The antibody Fv described here covers one face of an Ig-like C2-type domain of human palladin: a sheet of strands with exposed isoleucines among polar side chains, bordered by loops that carry charged residues.

Target sequence: PHFLQAPGDLTVQEGKLCRMDCKVSGLPTPDLSWQLDGKPVRPDSAHKMLVRENGVHSLIIEPVTSRDAGIYTCIATNRAGQNSFSLELVVA

Starting Fv: VH: QVQLVQSGAEVKKPGASVKVSCKAFGYISTLLAFHWVRQAPGQGLEWVGWIIPGSGRTNYAQKFQGRVTMTRDTSISTAYMELSRLRSDDTAVYYCARRTDTIVALAIWGQGTMVTVSS VL: DIQMTQSPSSVSASVGDRVTIACRASESVEYLHNWYQQRPGKAPQLLIYAASFLQSGVPSRFSGSGSGTDFTLTINSLQPEDFATYYCQQSYDTPLTFGGGTKLEIK

Here is the predicted structure of the unmutated complex.
Amino acid sequence: PHFLQAPGDLTVQEGKLCRMDCKVSGLPTPDLSWQLDGKPVRPDSAHKMLVRENGVHSLIIEPVTSRDAGIYTCIATNRAGQNSFSLELVVA
Amino acid sequence: QVQLVQSGAEVKKPGASVKVSCKAFGYISTLLAFHWVRQAPGQGLEWVGWIIPGSGRTNYAQKFQGRVTMTRDTSISTAYMELSRLRSDDTAVYYCARRTDTIVALAIWGQGTMVTVSS
Amino acid sequence: DIQMTQSPSSVSASVGDRVTIACRASESVEYLHNWYQQRPGKAPQLLIYAASFLQSGVPSRFSGSGSGTDFTLTINSLQPEDFATYYCQQSYDTPLTFGGGTKLEIK
Repeated sequence: PHFLQAPGDLTVQEGKLCRMDCKVSGLPTPDLSWQLDGKPVRPDSAHKMLVRENGVHSLIIEPVTSRDAGIYTCIATNRAGQNSFSLELVVA
Repeated sequence: QVQLVQSGAEVKKPGASVKVSCKAFGYISTLLAFHWVRQAPGQGLEWVGWIIPGSGRTNYAQKFQGRVTMTRDTSISTAYMELSRLRSDDTAVYYCARRTDTIVALAIWGQGTMVTVSS
Repeated sequence: DIQMTQSPSSVSASVGDRVTIACRASESVEYLHNWYQQRPGKAPQLLIYAASFLQSGVPSRFSGSGSGTDFTLTINSLQPEDFATYYCQQSYDTPLTFGGGTKLEIK
């Protein structure tokens, strides 16, 4: 899999919305997972993972808290291999 | 081609501290951690923690919390691990390791640094 | 913490044999599972990442399989250089944890 677009580092104010969009190609369609500081990000009311059109995937965090700050890694895996990118989220 | 080169072997007394360095040659993102892994003689591998070179963020295994300090100097692409209040069961080879940009496995390893703690 | 249990702890085998090593995680690690080879006196070297993918330069006689909690490393047609210790490891959650190792010895 290949990341055609990936977000860079972000700064978001506490209590606001953070949206991390990436565009992924590859066949078969890759599975994506997200980690924060090496720990899996689990979906819940404040952390949503969306699959959108044309290979776009989103991690949406609302409301952002100080516990959400750190290094995010998005990992894409299919039978052709693995790829990833990382970014830092700073919560102001 | 990324390489990790570590400082030389150390012999210490119980109660002392040791600081091991790990210099990276070649470029990997400052968002990717330097991991530290140790191996006591005849034993398996044990993760100590990591430091993110860009931000300085650290994550230590609970066993080492309070005794380990990881730092870095980005101007020379070097990470450090300092372990204090040494005891004989800290005798081990200490490795630094990193992932590549694309995979999350530890693909790149330093040669290891033997730390011997003897009374 | 996610415990990684390897079996067997040691294996005696001959050149040309097929060897299978098992690794079980105490909870699902999805596909974030790796295998390393360590020759005596050397640093570990990555063999398999993402459960089943060979690291660059690793011979095709090595293969990995599994997902979730149960993983295997298979070595087909052992060569003299394969006599080493093998470790599994999960990258799913910190602390990163390794299996206890499997020492592969010449019979």

Residues are numbered sequentially along each chain, not by an antibody scheme. Binder residues are marked VH or VL, and all others are palladin's. At the start, CDR-H3 lies along the strand from Q82 to S84, CDR-H2 meets D37 and I71, and CDR-L3 holds Q35 and the loop from G38 to P40. Every structure, and every verdict on whether binding rises, falls or holds, comes from computation rather than measurement.

## VL position 53

VL F53, in CDR-L2, rests against R79, A80 and G81. What happens when VL F53S removes its ring?

Prediction: Binding is improved, and this mutant becomes the parent sequence. The serine only grazes the same residues, which suggests that the ring was crowding this turn more than it was helping.

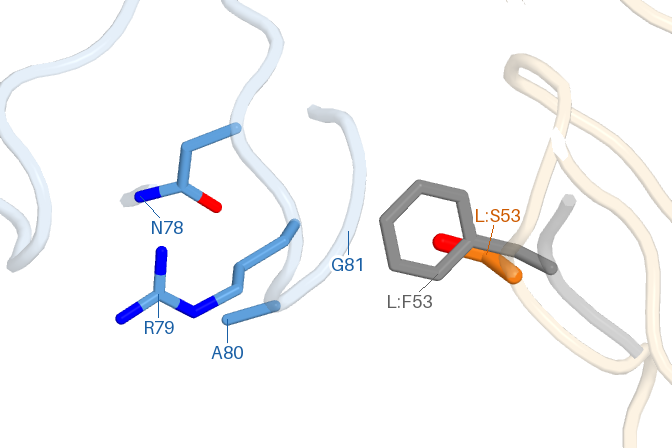
VL F53S beside target N78 to G81, with the old side chain gray, the new one orange and target residues blue. Each close-up shows one of several predicted models, with close polar atoms joined by dashes; a bond that most other predictions lack is treated as absent in the text.

## Four mutations across both chains

VH R57 forms a salt bridge with D37 and contacts A69 and G70. VH T102 touches N83 and hydrogen-bonds to S84, VH V104 meets I75 and Q82, and framework residue VL Y49 leans on Q82. How does VH R57Q/T102S/V104H with VL Y49S fare?

Prediction: Binding is greatly reduced, and the parent stays. The mutant cannot be placed reliably on palladin. Losing the salt bridge or putting a polar ring against I75 could be responsible, but the effects cannot be separated.

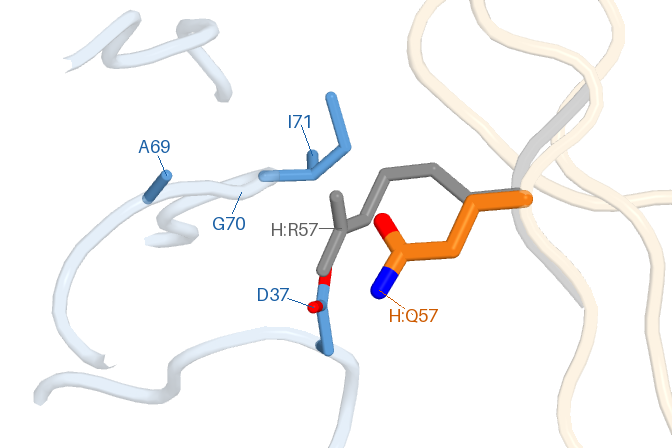
VH R57Q, overlaid on the parent's pose, near target D37, A69, G70 and I71.

## An aspartate in CDR-L2

VL S53 only brushes R79 to G81. What does a negative charge, VL S53D, do here?

Prediction: Binding is reduced, so serine remains. The aspartate touches G81 and hydrogen-bonds to its backbone, but forms no salt bridge with R79. The new bond may not repay the cost of stripping water from a charged group.

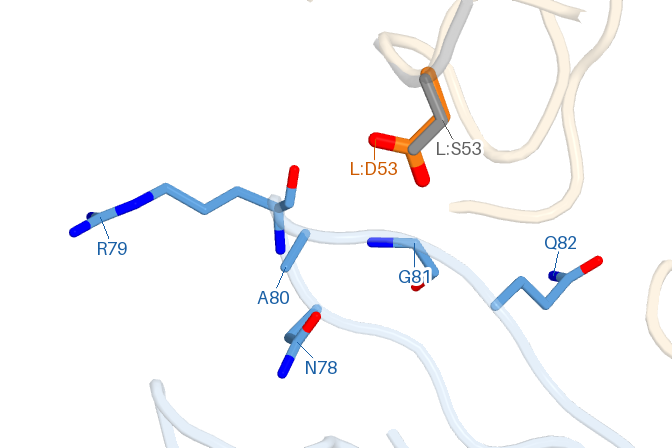
VL S53D beside target N78 to Q82.

## A glycine in CDR-L2

What if VL S53G removes the side chain that skims R79 to G81?

Prediction: Binding is essentially unchanged, and the parent keeps serine. Glycine makes no lasting contact, so serine's advantage probably lies in being small and uncharged.

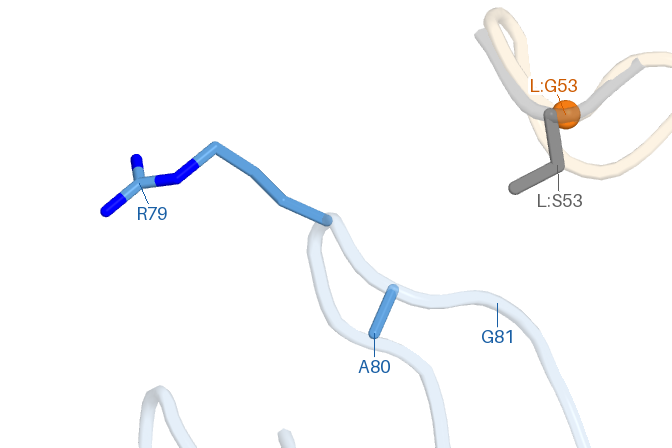
VL S53G beside target R79, A80 and G81.

## VH position 99

VH R99, in CDR-H3, hydrogen-bonds to S84. What is the effect of VH R99H?

Prediction: This single mutation sharply reduces binding and is dropped. No dependable model of the complex emerges. Histidine is shorter and mostly neutral, so it probably cannot replace the arginine's reach or charge.

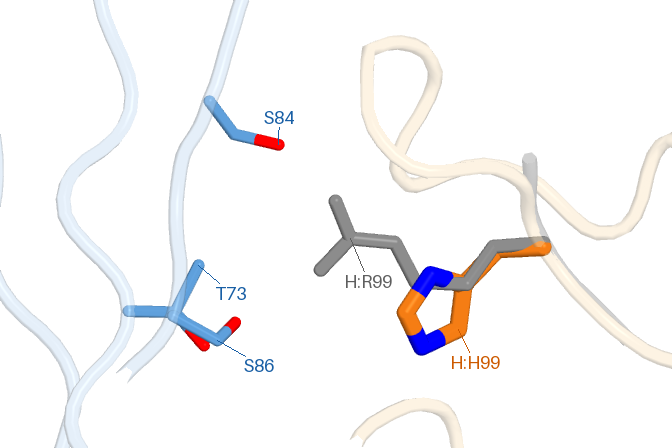
VH R99H, overlaid on the parent's pose, near target T73, S84 and S86.

## Three loops at once

VH L31 lies against S86 and L87, and VL A50 against Q82. VL D93 forms a salt bridge with K39 and touches P40, while VL T94 hydrogen-bonds to G38 and K39. What comes of VH L31N with VL A50G/D93N/T94Q?

Prediction: Binding is reduced, and the parent stands. VH N31 shifts to I71, and VL G50 hardly reaches T77 and Q82. VL N93 and VL Q94 still touch the target loop, but the salt bridge and hydrogen bonds at these positions are gone. Those losses plausibly outweigh a new hydrogen bond from VL E30 to S33.

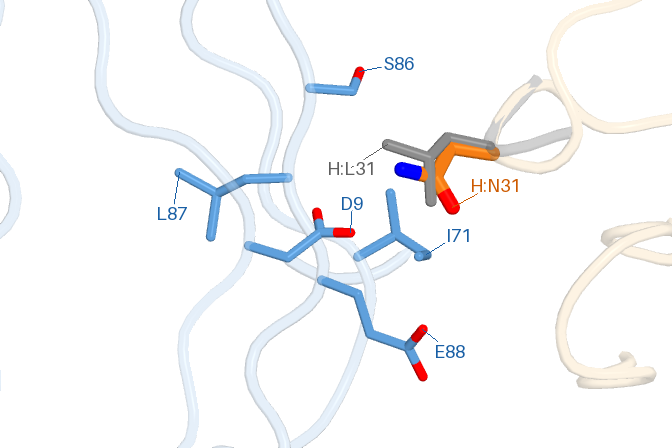
VH L31N among target D9, I71, S86, L87 and E88.

## CDR-H3 and CDR-L2 together

VH D101 makes a backbone hydrogen bond to S84, and VL A50 sits against Q82. How does the interface respond to VH D101S with VL A50Y?

Prediction: Binding is greatly reduced, and neither mutation is kept. With no trustworthy pose, the cause is uncertain, though a tyrosine may not fit where alanine meets the target.

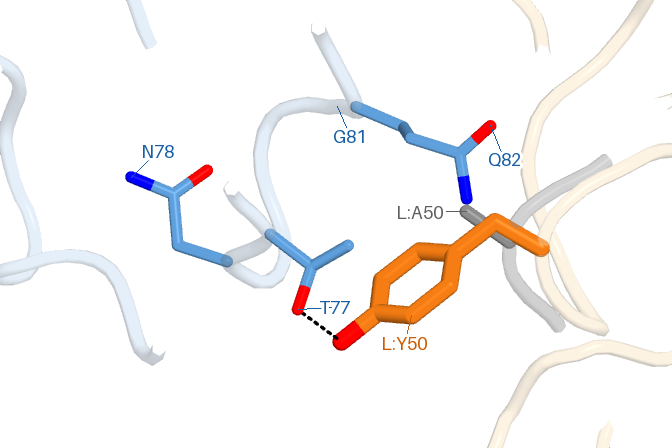
VL A50Y near target T77, N78, G81 and Q82.

## Two positive charges

VH G54 has no stable contact with palladin, while VL Y31 rests on T77. What does VH G54R with VL Y31K do?

Prediction: Binding is improved, and both mutations enter the parent sequence. VH R54 forms a salt bridge with D9, VL K31 keeps the contact with T77, and VH L31 now also touches I71. The new charge pair is a likely contributor, although neither mutation is tested alone.

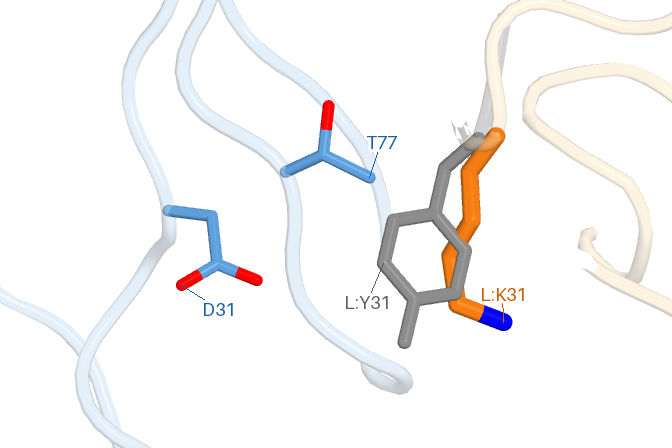
VL Y31K near target D31 and T77.

## Two VH arginines

VH R57 pairs with D37 and hydrogen-bonds to the backbone of A69, and VH R99 bonds to S84. What follows from VH R57F/R99T?

Prediction: Binding is strongly reduced, leaving the parent in place. The complex cannot be modelled with confidence. The earlier histidine mutant suggests that losing VH R99 could be enough, so the phenylalanine's share is unknown.

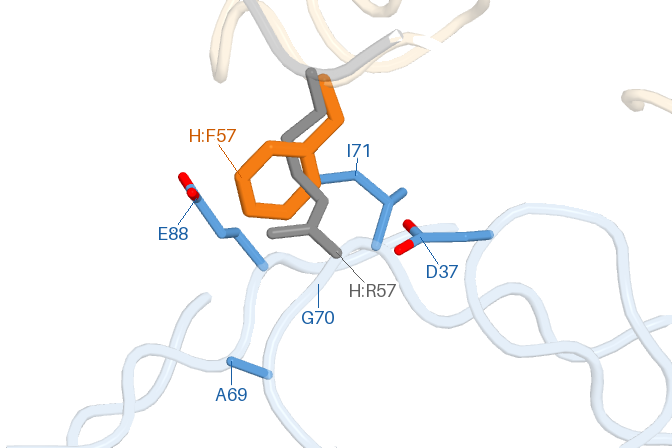
VH R57F, overlaid on the parent's pose, near target D37, A69, G70, I71 and E88.

## Larger hydrophobic side chains

VH S55 just reaches E88, and VH V104 contacts I75 and Q82. VL T94 hydrogen-bonds to G38 and K39, while VL L96 has no consistent target contact. Where does VH S55I/V104I with VL T94I/L96W lead?

Prediction: Binding is improved, and all four are carried forward. VH I55 lies against I71 and E88, and VH I104 adds packing against Q82. VL I94 trades a side-chain hydrogen bond for packing against K39 and keeps the backbone bonds. VL W96 makes no persistent contact with palladin.

Nearby, VH R54 gains a salt bridge with E88 and VH W50 reaches G38, while VH R57 leaves G70. Fuller packing around intact backbone bonds probably explains the gain, which belongs to the set as a whole.

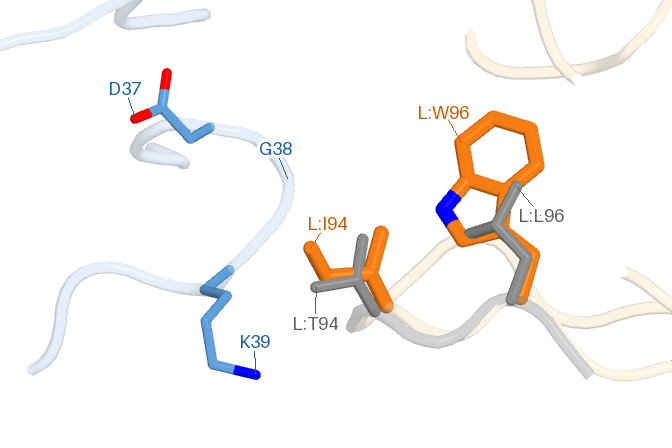
VL T94I/L96W beside target D37, G38 and K39.

## An alanine and a tryptophan

VH T102 touches N83 and pairs backbone to backbone with S84, and VL L32 sits on I75. How does VH T102A with VL L32W compare?

Prediction: Binding is greatly reduced, and the mutant is set aside. VH A102 loses the bonds to S84 and only skims Q82 and N83. VL W32 spreads over S33, Q35 and I75, but VL K31 leaves T77, and backbone bonds from VL S91 to Q35 and VL I94 to G38 disappear. The large ring may wedge the surfaces apart, and the alanine may loosen CDR-H3.

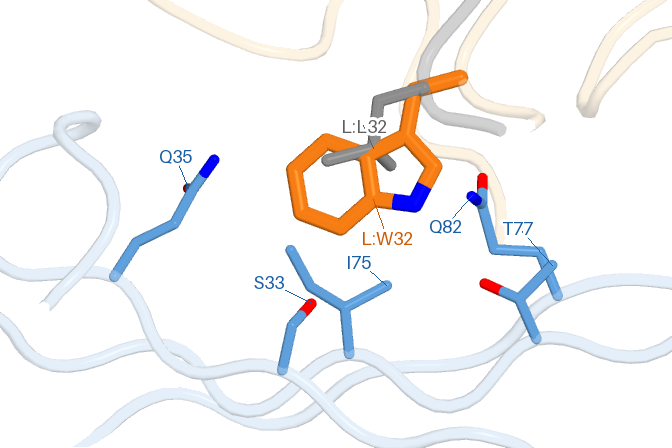
VL L32W among target S33, Q35, I75, T77 and Q82.

## Two VH isoleucines

VH I28 makes no regular contact with the target, whereas VH I55 touches I71 and E88. What does trimming them with VH I28V/I55T do?

Prediction: Binding is about unchanged, and the parent is retained. VH V28 stays out of contact, and VH T55 keeps I71 but loses E88. Packing against E88 from here therefore seems dispensable.

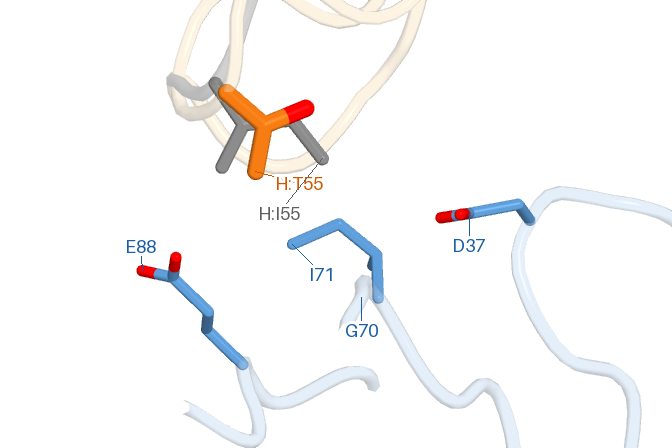
VH I55T near target D37, G70, I71 and E88.

## VH position 101

VH D101 bonds to S84 through its backbone. What happens with VH D101H?

Prediction: Binding is effectively unchanged, and aspartate stays. Histidine makes the same bond, presumably because it does not depend on the side chain. This points toward VL A50Y as the trouble in the earlier pair, although VH D101S is never tested alone.

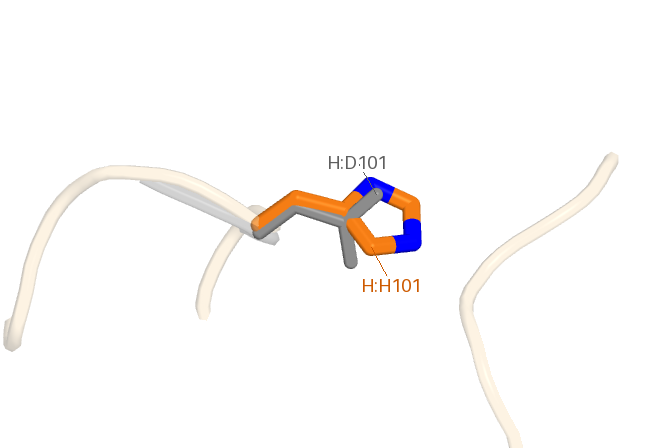
VH D101H, with no target residue close enough to be drawn.

## A lysine and a phenylalanine

VH R54 forms salt bridges with D9 and E88, and VL Y49 lies against Q82. How does VH R54K with VL Y49F perform?

Prediction: The pair leaves binding roughly unchanged and is not adopted. Lysine keeps the salt bridges and phenylalanine keeps the packing, so a positive charge and an aromatic ring appear to suffice.

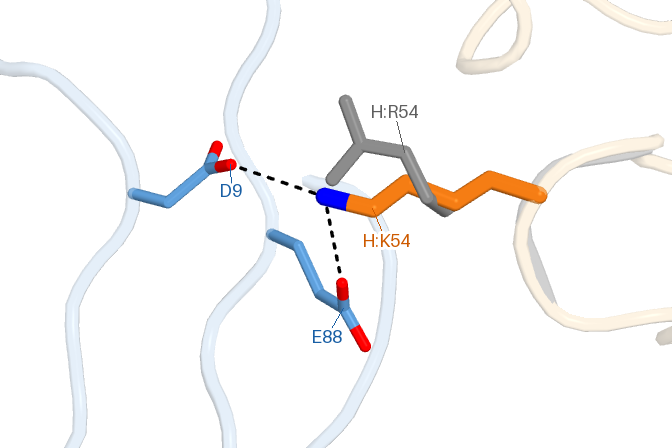
VH R54K with target D9 and E88.

## CDR-H1, CDR-H2 and CDR-L3

VH L31 covers I71, S86 and L87, and VH I55 meets I71 and E88. VH R57 holds D37 and A69, and VL I94 bonds to G38 and K39. What is the result of VH L31I/I55Y/R57S with VL I94L?

Prediction: Binding is sharply reduced, and the parent remains. VH Y55 gains a hydrogen bond to E88, but VH S57 loses touch with the target, VH I31 misses L87, and VL L94 lacks the backbone bond to G38. VH I52 also leaves I71, and VH R54 no longer pairs with E88. The lost salt bridges are plausible causes, though no single mutation can be blamed.

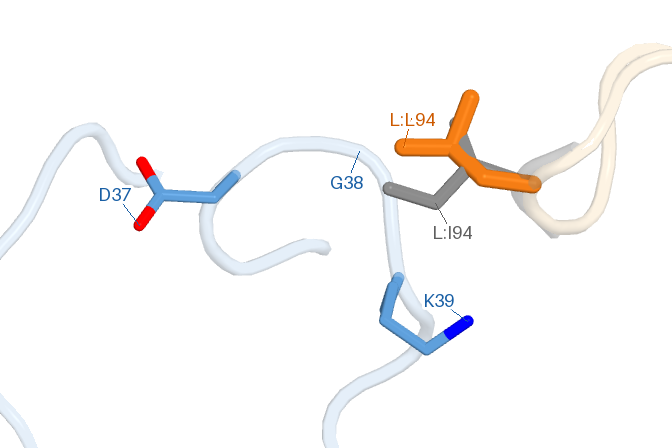
VL I94L beside target D37, G38 and K39.

## What this palladin surface wants

The best design combines VH G54R/S55I/V104I with VL Y31K/F53S/T94I/L96W. Its predicted binding is greatly improved over the start, and its interface is modelled with confidence.

Final Fv: VH: QVQLVQSGAEVKKPGASVKVSCKAFGYISTLLAFHWVRQAPGQGLEWVGWIIPRIGRTNYAQKFQGRVTMTRDTSISTAYMELSRLRSDDTAVYYCARRTDTIIALAIWGQGTMVTVSS VL: DIQMTQSPSSVSASVGDRVTIACRASESVEKLHNWYQQRPGKAPQLLIYAASSLQSGVPSRFSGSGSGTDFTLTINSLQPEDFATYYCQQSYDIPWTFGGGTKLEIK

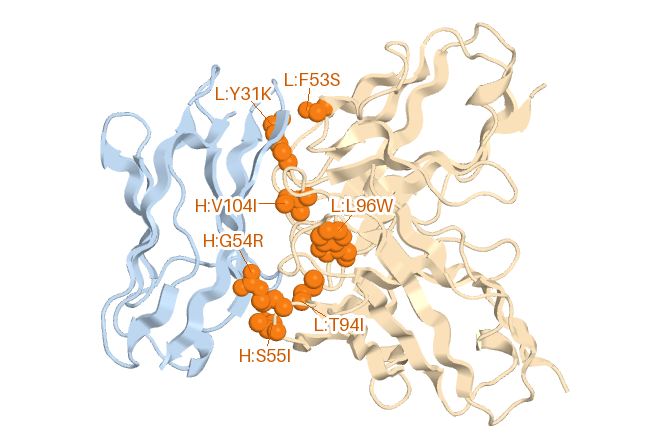
The final complex, with palladin pale blue, the binder pale orange and side chains that differ from the start as orange spheres.

The predictions favor positive charges facing palladin's acidic residues: arginine or lysine at VH 54 for D9 and E88, and arginine at VH 57 for D37, although the evidence for both comes from combined mutations. The clearest single preference is for keeping VH R99, which bonds to S84.

They also favor moderately sized hydrophobic side chains over the exposed isoleucines. VH L31, VH I52 and isoleucine or threonine at VH 55 cover I71, while VH I104 and VL L32 cover I75. Around these, backbone hydrogen bonds tie CDR-H3 to Q82 and S84, and CDR-L3 to Q35, G38 and K39, with VL D93 adding a salt bridge. The beta-branched VH T102 and VL I94 support this arrangement, and VH 101 accepts aspartate or histidine.

At VL 53, the predictions prefer serine or glycine to phenylalanine or aspartate. More tentatively, they argue against large aromatics at VL 32 and VL 50, and against any new contact that comes at the expense of the backbone bonds or salt bridges.